The target is a DUF2019 domain-containing protein from Pseudobutyrivibrio.

Target sequence: MTKIKSIEEIISIFSDFAEIKRDVFEGGDYKKLNRYEKKLVKIFKSFEENEEYGYYCIDELLNSHDIVILNKVATYCLALNYRVDDAENILRNIRDSKECGMSSLEAKWSLESWKKNGKFVIYRI

Starting minibinder sequence: SEEEEAREIIKYIRAVAILMGQFADQLDANKPVKMLKAAKKALEAGDYEELRKIGEKLEEFVDSV

Backbone model:
Amino acid sequence: MTKIKSIEEIISIFSDFAEIKRDVFEGGDYKKLNRYEKKLVKIFKSFEENEEYGYYCIDELLNSHDIVILNKVATYCLALNYRVDDAENILRNIRDSKECGMSSLEAKWSLESWKKNGKFVIYRI
Amino acid sequence: SEEEEAREIIKYIRAVAILMGQFADQLDANKPVKMLKAAKKALEAGDYEELRKIGEKLEEFVDSV
Repeated sequence: MTKIKSIEEIISIFSDFAEIKRDVFEGGDYKKLNRYEKKLVKIFKSFEENEEYGYYCIDELLNSHDIVILNKVATYCLALNYRVDDAENILRNIRDSKECGMSSLEAKWSLESWKKNGKFVIYRI
Repeated sequence: SEEEEAREIIKYIRAVAILMGQFADQLDANKPVKMLKAAKKALEAGDYEELRKIGEKLEEFVDSV
């Protein structure tokens, strides 16, 4: 059972996640990334349990200028079937941006997974 | 320097392997994992030409998936 976090704490956790993920692609500690991915899964579960809270947090996170945050939050949109057209546009823009590096590949494969499965899976039971 | 280029190539291969592993339902991370092992061996041997070749092969693979 996941306690509700403030929007400020949510933004802070996603910002830390983005820095850790960028660091991993530069050779950093992937165990730290795995730990943060688990934190993000718990946040996602709280969005599933609390729909209005989840949509509010997603809307705030979608105002980010950080492409790593946008990439992740767009997949939350897909998984919840919330603002799907916006999420697809975000992912296509990242996929097609020559400057996005590994985030471009991630966006490409997120879109392909979504198209193939007709849903986006954040976690497995 | 060649050493700096080698570290960049290895970081790239590792990043691809990590990312492909996150999409295991549609992508097979075995090839980039094998390439990472080969690249580390080439670095230990000081074989920077082999390292560049491995990096080029990975980019071709990534473009093909």

Every structure and binding outcome here comes from computation rather than from experiment.

What happens when the starting binder takes R14S/L19Q/F23V? Predicted binding is greatly reduced, and the variant cannot be placed on the target with confidence. In the starting design, R14 of helix 1 hydrogen-bonds to the backbone of target V24 and G28. Binder L19, on the same helix, nestles against target M102, L105, E106 and W109, while F23, in the following loop, lies against E106, W109 and S110. Shortening two side chains and making the third polar could undermine both patches, though the effects cannot be separated. The starting design remains the template, the best design so far, on which each variant is built.

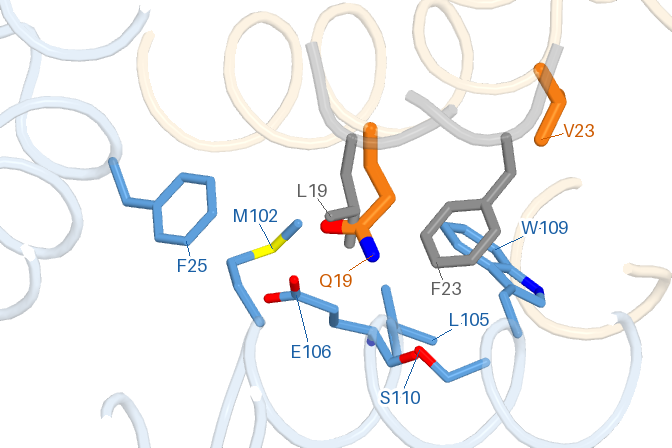
L19Q/F23V laid onto the template's pose near target M102, L105, E106 and W109, with old side chains gray, new ones orange and target residues blue. Only one of the repeated predictions is pictured each time, with dashes for its possible hydrogen bonds; the text goes by what most predictions agree on, which may be fewer bonds.

Can lysine stand in for arginine, with R14K alone? The mutation is predicted to weaken binding. Binder R14 rests on target G27 and bonds to the backbone on either side of it, at V24 and G28, whereas K14 holds no lasting contact. Both are positively charged, so arginine's reach and its several hydrogen-bond donors probably matter more than charge alone.

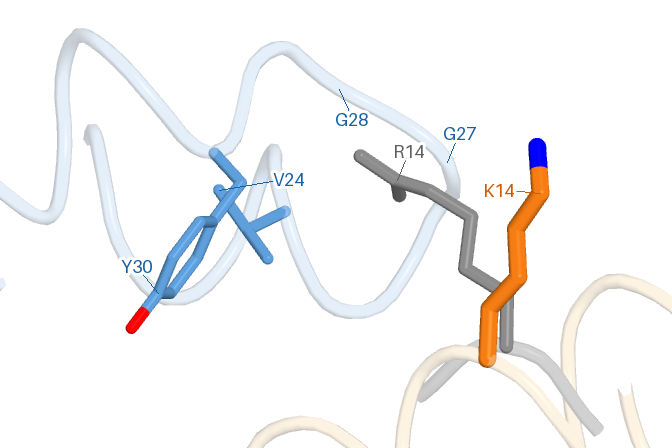
R14K beside target V24, G27, G28 and Y30.

How does helix 1 respond to A15V/L19F/Q22F? This variant comes out far behind in the prediction, with no reliable binding position. In the template, binder A15 sits against target F25 and M102, L19 meets the M102 to W109 stretch, and Q22 only grazes K21, L33, E37 and E106. All three replacements are bulkier, so crowding is plausible, but no single one can be blamed.

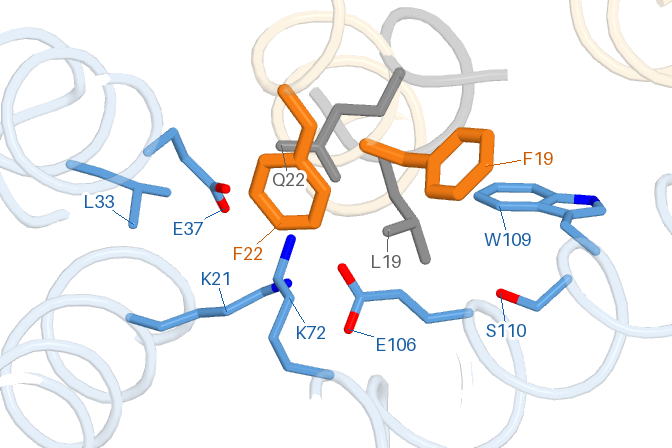
L19F/Q22F with target K21, L33, E37, E106 and W109.

What does F23H do in the binder's loop? The predicted effect is negative. Histidine keeps phenylalanine's contacts with target E106 and W109 and adds a hydrogen bond to E106, but loses S110. Nearby, binder L19 trades target L105 for F25, and binder Q22 gains a hydrogen bond to target K21. The new bonds apparently do not make up for exchanging a hydrophobic ring for a smaller, more polar one.

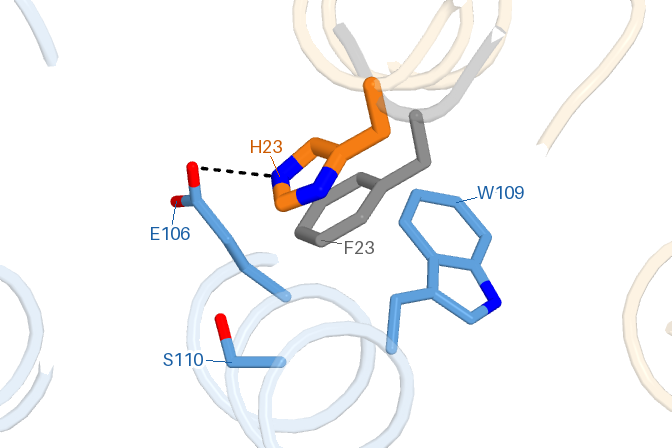
F23H with target E106, W109 and S110.

And if an acidic side chain in that loop grows by one carbon, as in D25E? Predicted binding is essentially unchanged. Binder D25 forms a salt bridge with target R124, and glutamate preserves it while also leaning against the arginine. Either acid seems to serve, and the template keeps its aspartate.

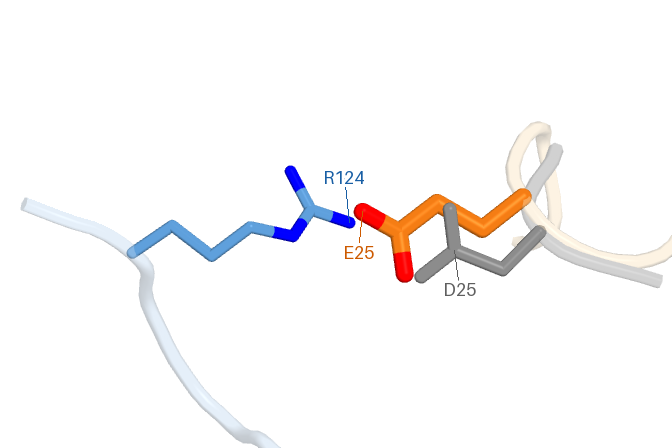
D25E beside target R124.

Where does L19F/F23Y/L27I leave the binder? It falls far behind in the prediction, and its placement becomes uncertain. Binder L19, F23 and the loop residue L27 all touch target W109 in the template. The mutations add a ring, add a hydroxyl and move a branch point, while keeping the group largely hydrophobic. That suggests shape matters around this tryptophan, although one poorly fitting side chain could account for the whole result.

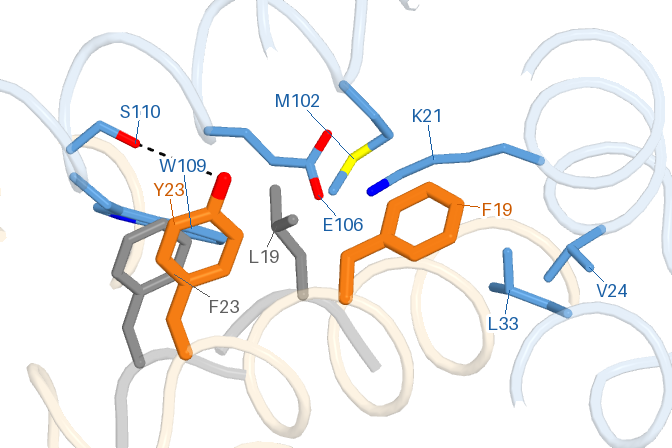
L19F/F23Y with target residues including M102, E106, W109 and S110.

What about three alanines, K11A/V16A/L27A? They are predicted to weaken binding severely, leaving no trustworthy model of the complex. On the template's helix 1, K11 makes a salt bridge with target E26 and V16 touches target M102, while L27 in the loop meets target W109. Alanine has no charge and little surface to offer, so all three interactions are probably diminished, in unknown proportions.

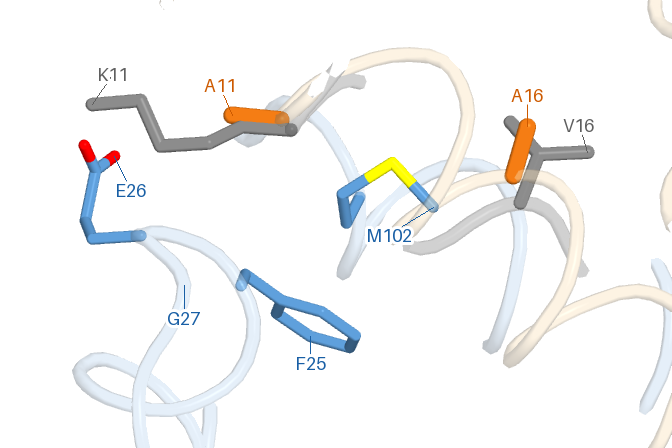
K11A/V16A laid onto the template's pose near target F25, E26, G27 and M102.

How does V62E, in helix 3, compare with the template? The predicted effect is strongly negative. Like valine, the glutamate touches target L105, and its backbone now hydrogen-bonds to target K108. Elsewhere, binder F23 gains contacts with target S113 and F120, and binder Q26 loses a hydrogen bond to the backbone of target W109. These shifts hardly explain so large a drop. A likelier cost is holding a charged group, which prefers water, against a leucine.

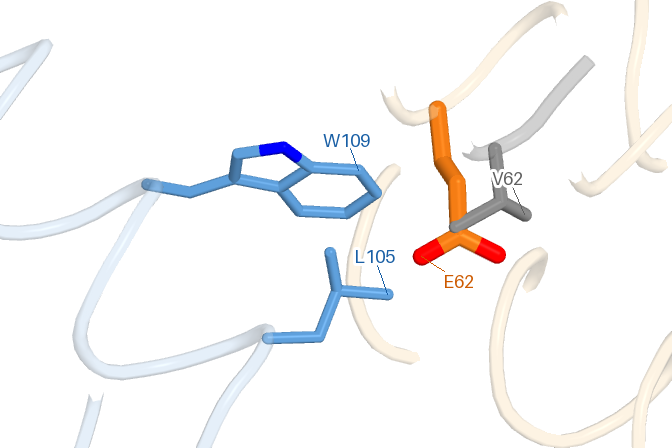
V62E beside target L105 and W109.

What follows from L19K/L27R/V65I? Predicted binding drops sharply, and no dependable arrangement of the two chains emerges. Binder L19, L27 and the C-terminal V65 all contact target W109 in the template. Two positive charges in this hydrophobic cluster are the natural suspects, since they would be costly to bury, but the milder V65I is not tested separately.

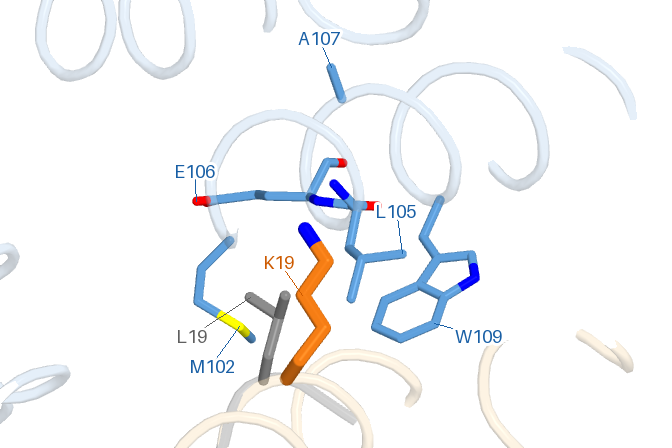
L19K laid onto the template's pose near target M102, L105, E106 and W109.

Suppose helix 1 carries K11R/R14H/A15I instead? The variant comes out well behind in the prediction, with no convincing fit to the target. These binder positions face the target stretch from V24 to G28. Arginine could in principle keep K11's salt bridge to target E26, but histidine lacks R14's reach, and isoleucine needs much more room than A15 beside target F25 and M102. Either of those two could be responsible.

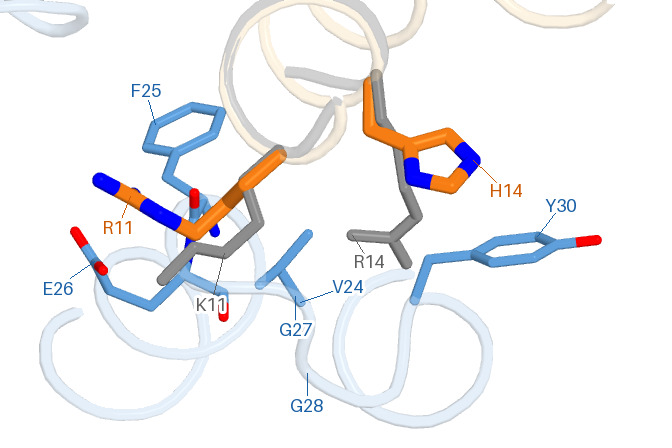
K11R/R14H laid onto the template's pose along target V24 to G28 and Y30.

Can a neutral amide serve at position 14, with R14N? This mutation is predicted to weaken binding greatly. Asparagine only brushes target V24, and arginine's two backbone hydrogen bonds disappear. Binder Q26 also loses its bond to the backbone of target W109. There are apparent gains, with binder L19 reaching target F25, F23 reaching S113 and F120, and binder E8 moving away from the like-charged target E26, yet they do not compensate. As with lysine, the result points to a need for arginine's long, multiply bonding side chain.

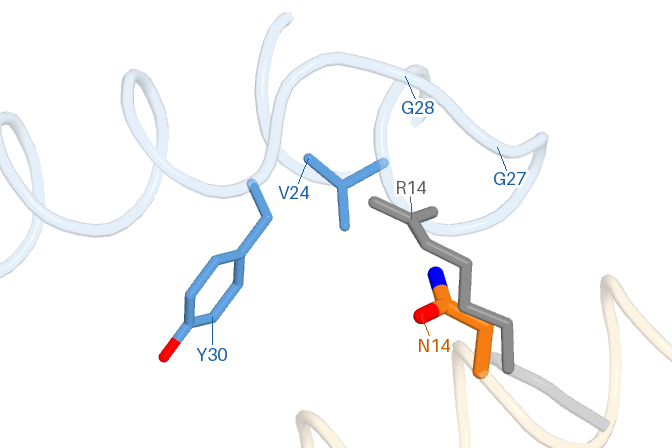
R14N beside target V24, G27, G28 and Y30.

What does the combination K11R/R14K/Q26V bring? Predicted binding is reduced. Binder R11 keeps the salt bridge with target E26 and also touches G27, but K14 scarcely reaches target G28. In the binder's loop, Q26 hydrogen-bonds to the backbone of target W109 and S113 and lies against E112 and S113, whereas valine simply touches S113 and K116. Binder Y12 loses target M102, and binder E8 draws away from target E26. Because R14K is unfavorable by itself, this variant says little about the other two mutations.

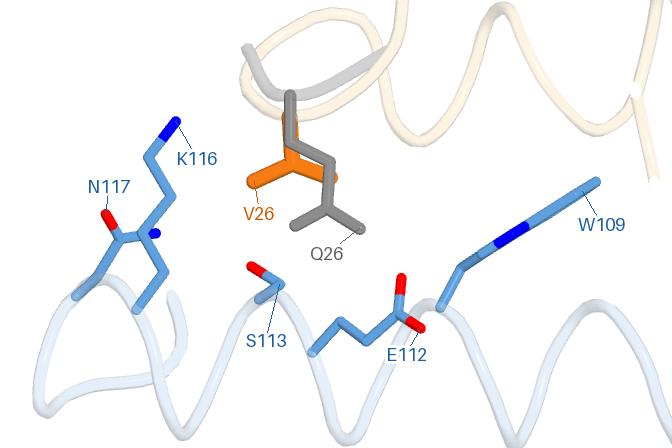
Q26V with target W109, E112, S113, K116 and N117.

And what of Q26I on its own? The mutation is predicted to strengthen binding. Isoleucine gives up glutamine's two hydrogen bonds but spreads across target W109, E112, S113 and K116, and the backbone of neighboring binder D25 gains a hydrogen bond to target K116. Covering the tryptophan and the carbon-rich parts of the nearby side chains seems to be worth more than the lost bonds. This variant becomes the template.

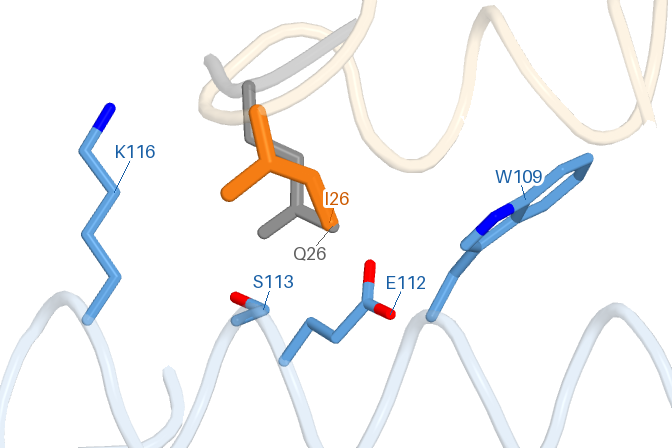
Q26I with target W109, E112, S113 and K116.

With I26 in place, how does A15N in helix 1 fare? It comes out behind in the prediction. Asparagine retains alanine's contacts with target F25 and M102 and adds a hydrogen bond to the F25 backbone. Binder L19, however, shifts from target L105 to F25, while binder E8 leaves the vicinity of target E26. A larger, polar group between two hydrophobic residues may cost more than its bond returns and may nudge the helix out of place.

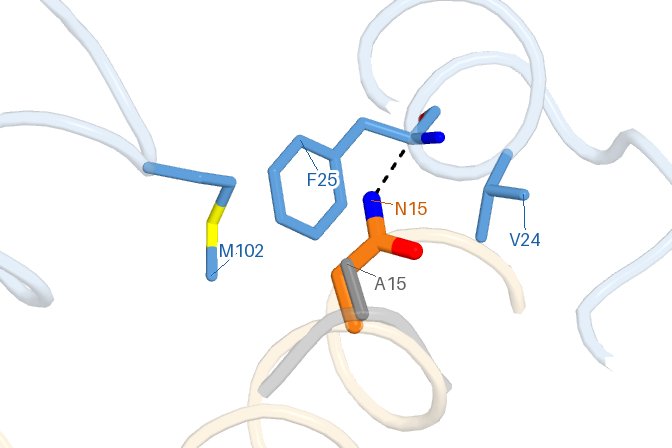
A15N beside target V24, F25 and M102.

What happens with A24P/K40R/E60K, spread over the binder's loop, helix 2 and helix 3? Predicted binding is improved. None of these positions has a persistent contact with the target before or after, so direct contacts do not explain the gain. Proline might stiffen the loop that carries binder F23, D25 and I26, and E60K makes the binder more positive, but neither idea is tested alone. All three mutations join Q26I in the template.

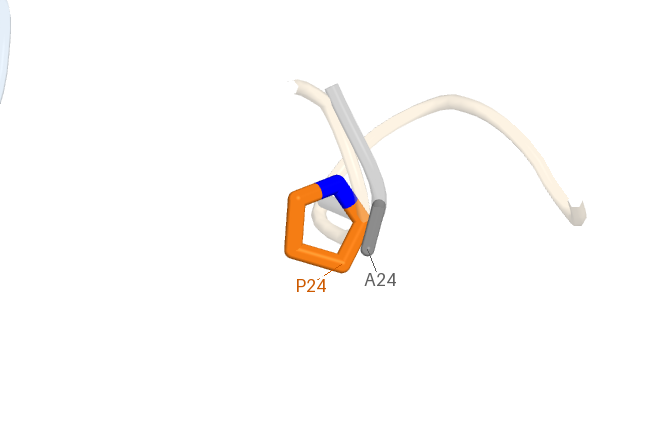
A24P in the binder, with no target residue close enough to be drawn.

What does reversing a loop charge with D25R do? The predicted effect is large and negative. In the current template, binder D25 hydrogen-bonds to target S113 and N117, and through its backbone to K116. Arginine loses all of these and puts its positive charge near target R124. Lost bonds and repulsion probably both contribute, which fits the earlier tolerance for glutamate here. The template keeps D25.

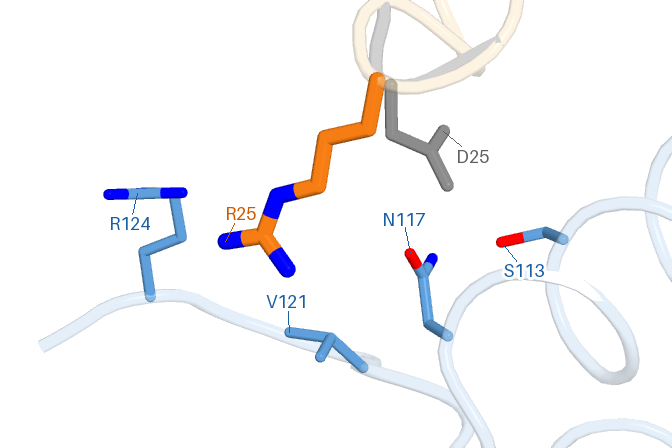
D25R with target S113, N117, V121 and R124.

The best design overall is therefore the starting binder with A24P/Q26I/K40R/E60K. Its predicted binding is far better than at the start, and its interface is modelled with confidence.

Final sequence: SEEEEAREIIKYIRAVAILMGQFPDILDANKPVKMLKAARKALEAGDYEELRKIGEKLEKFVDSV

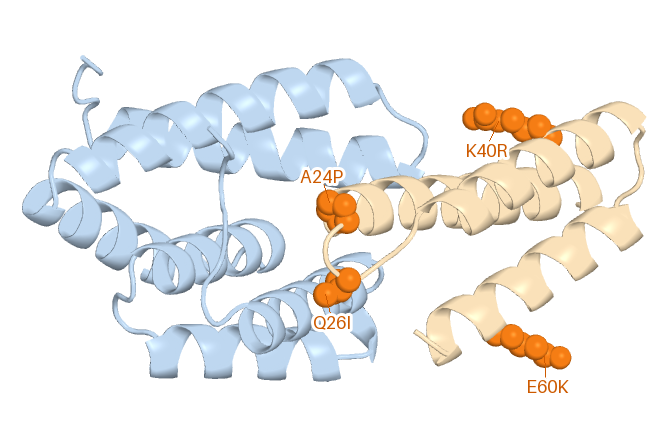
The whole final complex, with the target pale blue, the binder pale orange and the side chains that differ from the start as orange spheres.

So what does this target want from a binder? The predictions favor hydrophobic cover for the target helix bearing M102, L105 and W109. Binder L19, M20, F23, I26, L27 and V65 gather around W109, V62 meets L105, and Y12, A15 and V16 meet M102. Single mutations support phenylalanine over histidine at 23, isoleucine over glutamine at 26, valine over glutamate at 62 and alanine over asparagine at 15. The case for leucine at 19 and 27 is less direct, since they change only in combinations.

On either side of this patch, the predictions favor specific polar partners: arginine at binder position 14 for the backbone of target V24 and G28, and an acid at position 25, near target S113, N117 and R124. Binder K11 keeps its salt bridge with target E26, though its contribution is never isolated. The predictions argue against replacing R14, placing a positive charge at 25, or putting polar groups against the hydrophobic patch merely to gain a hydrogen bond, and probably against extra bulk at 15 and 19. They also show that positions with no target contact can be worth exploring.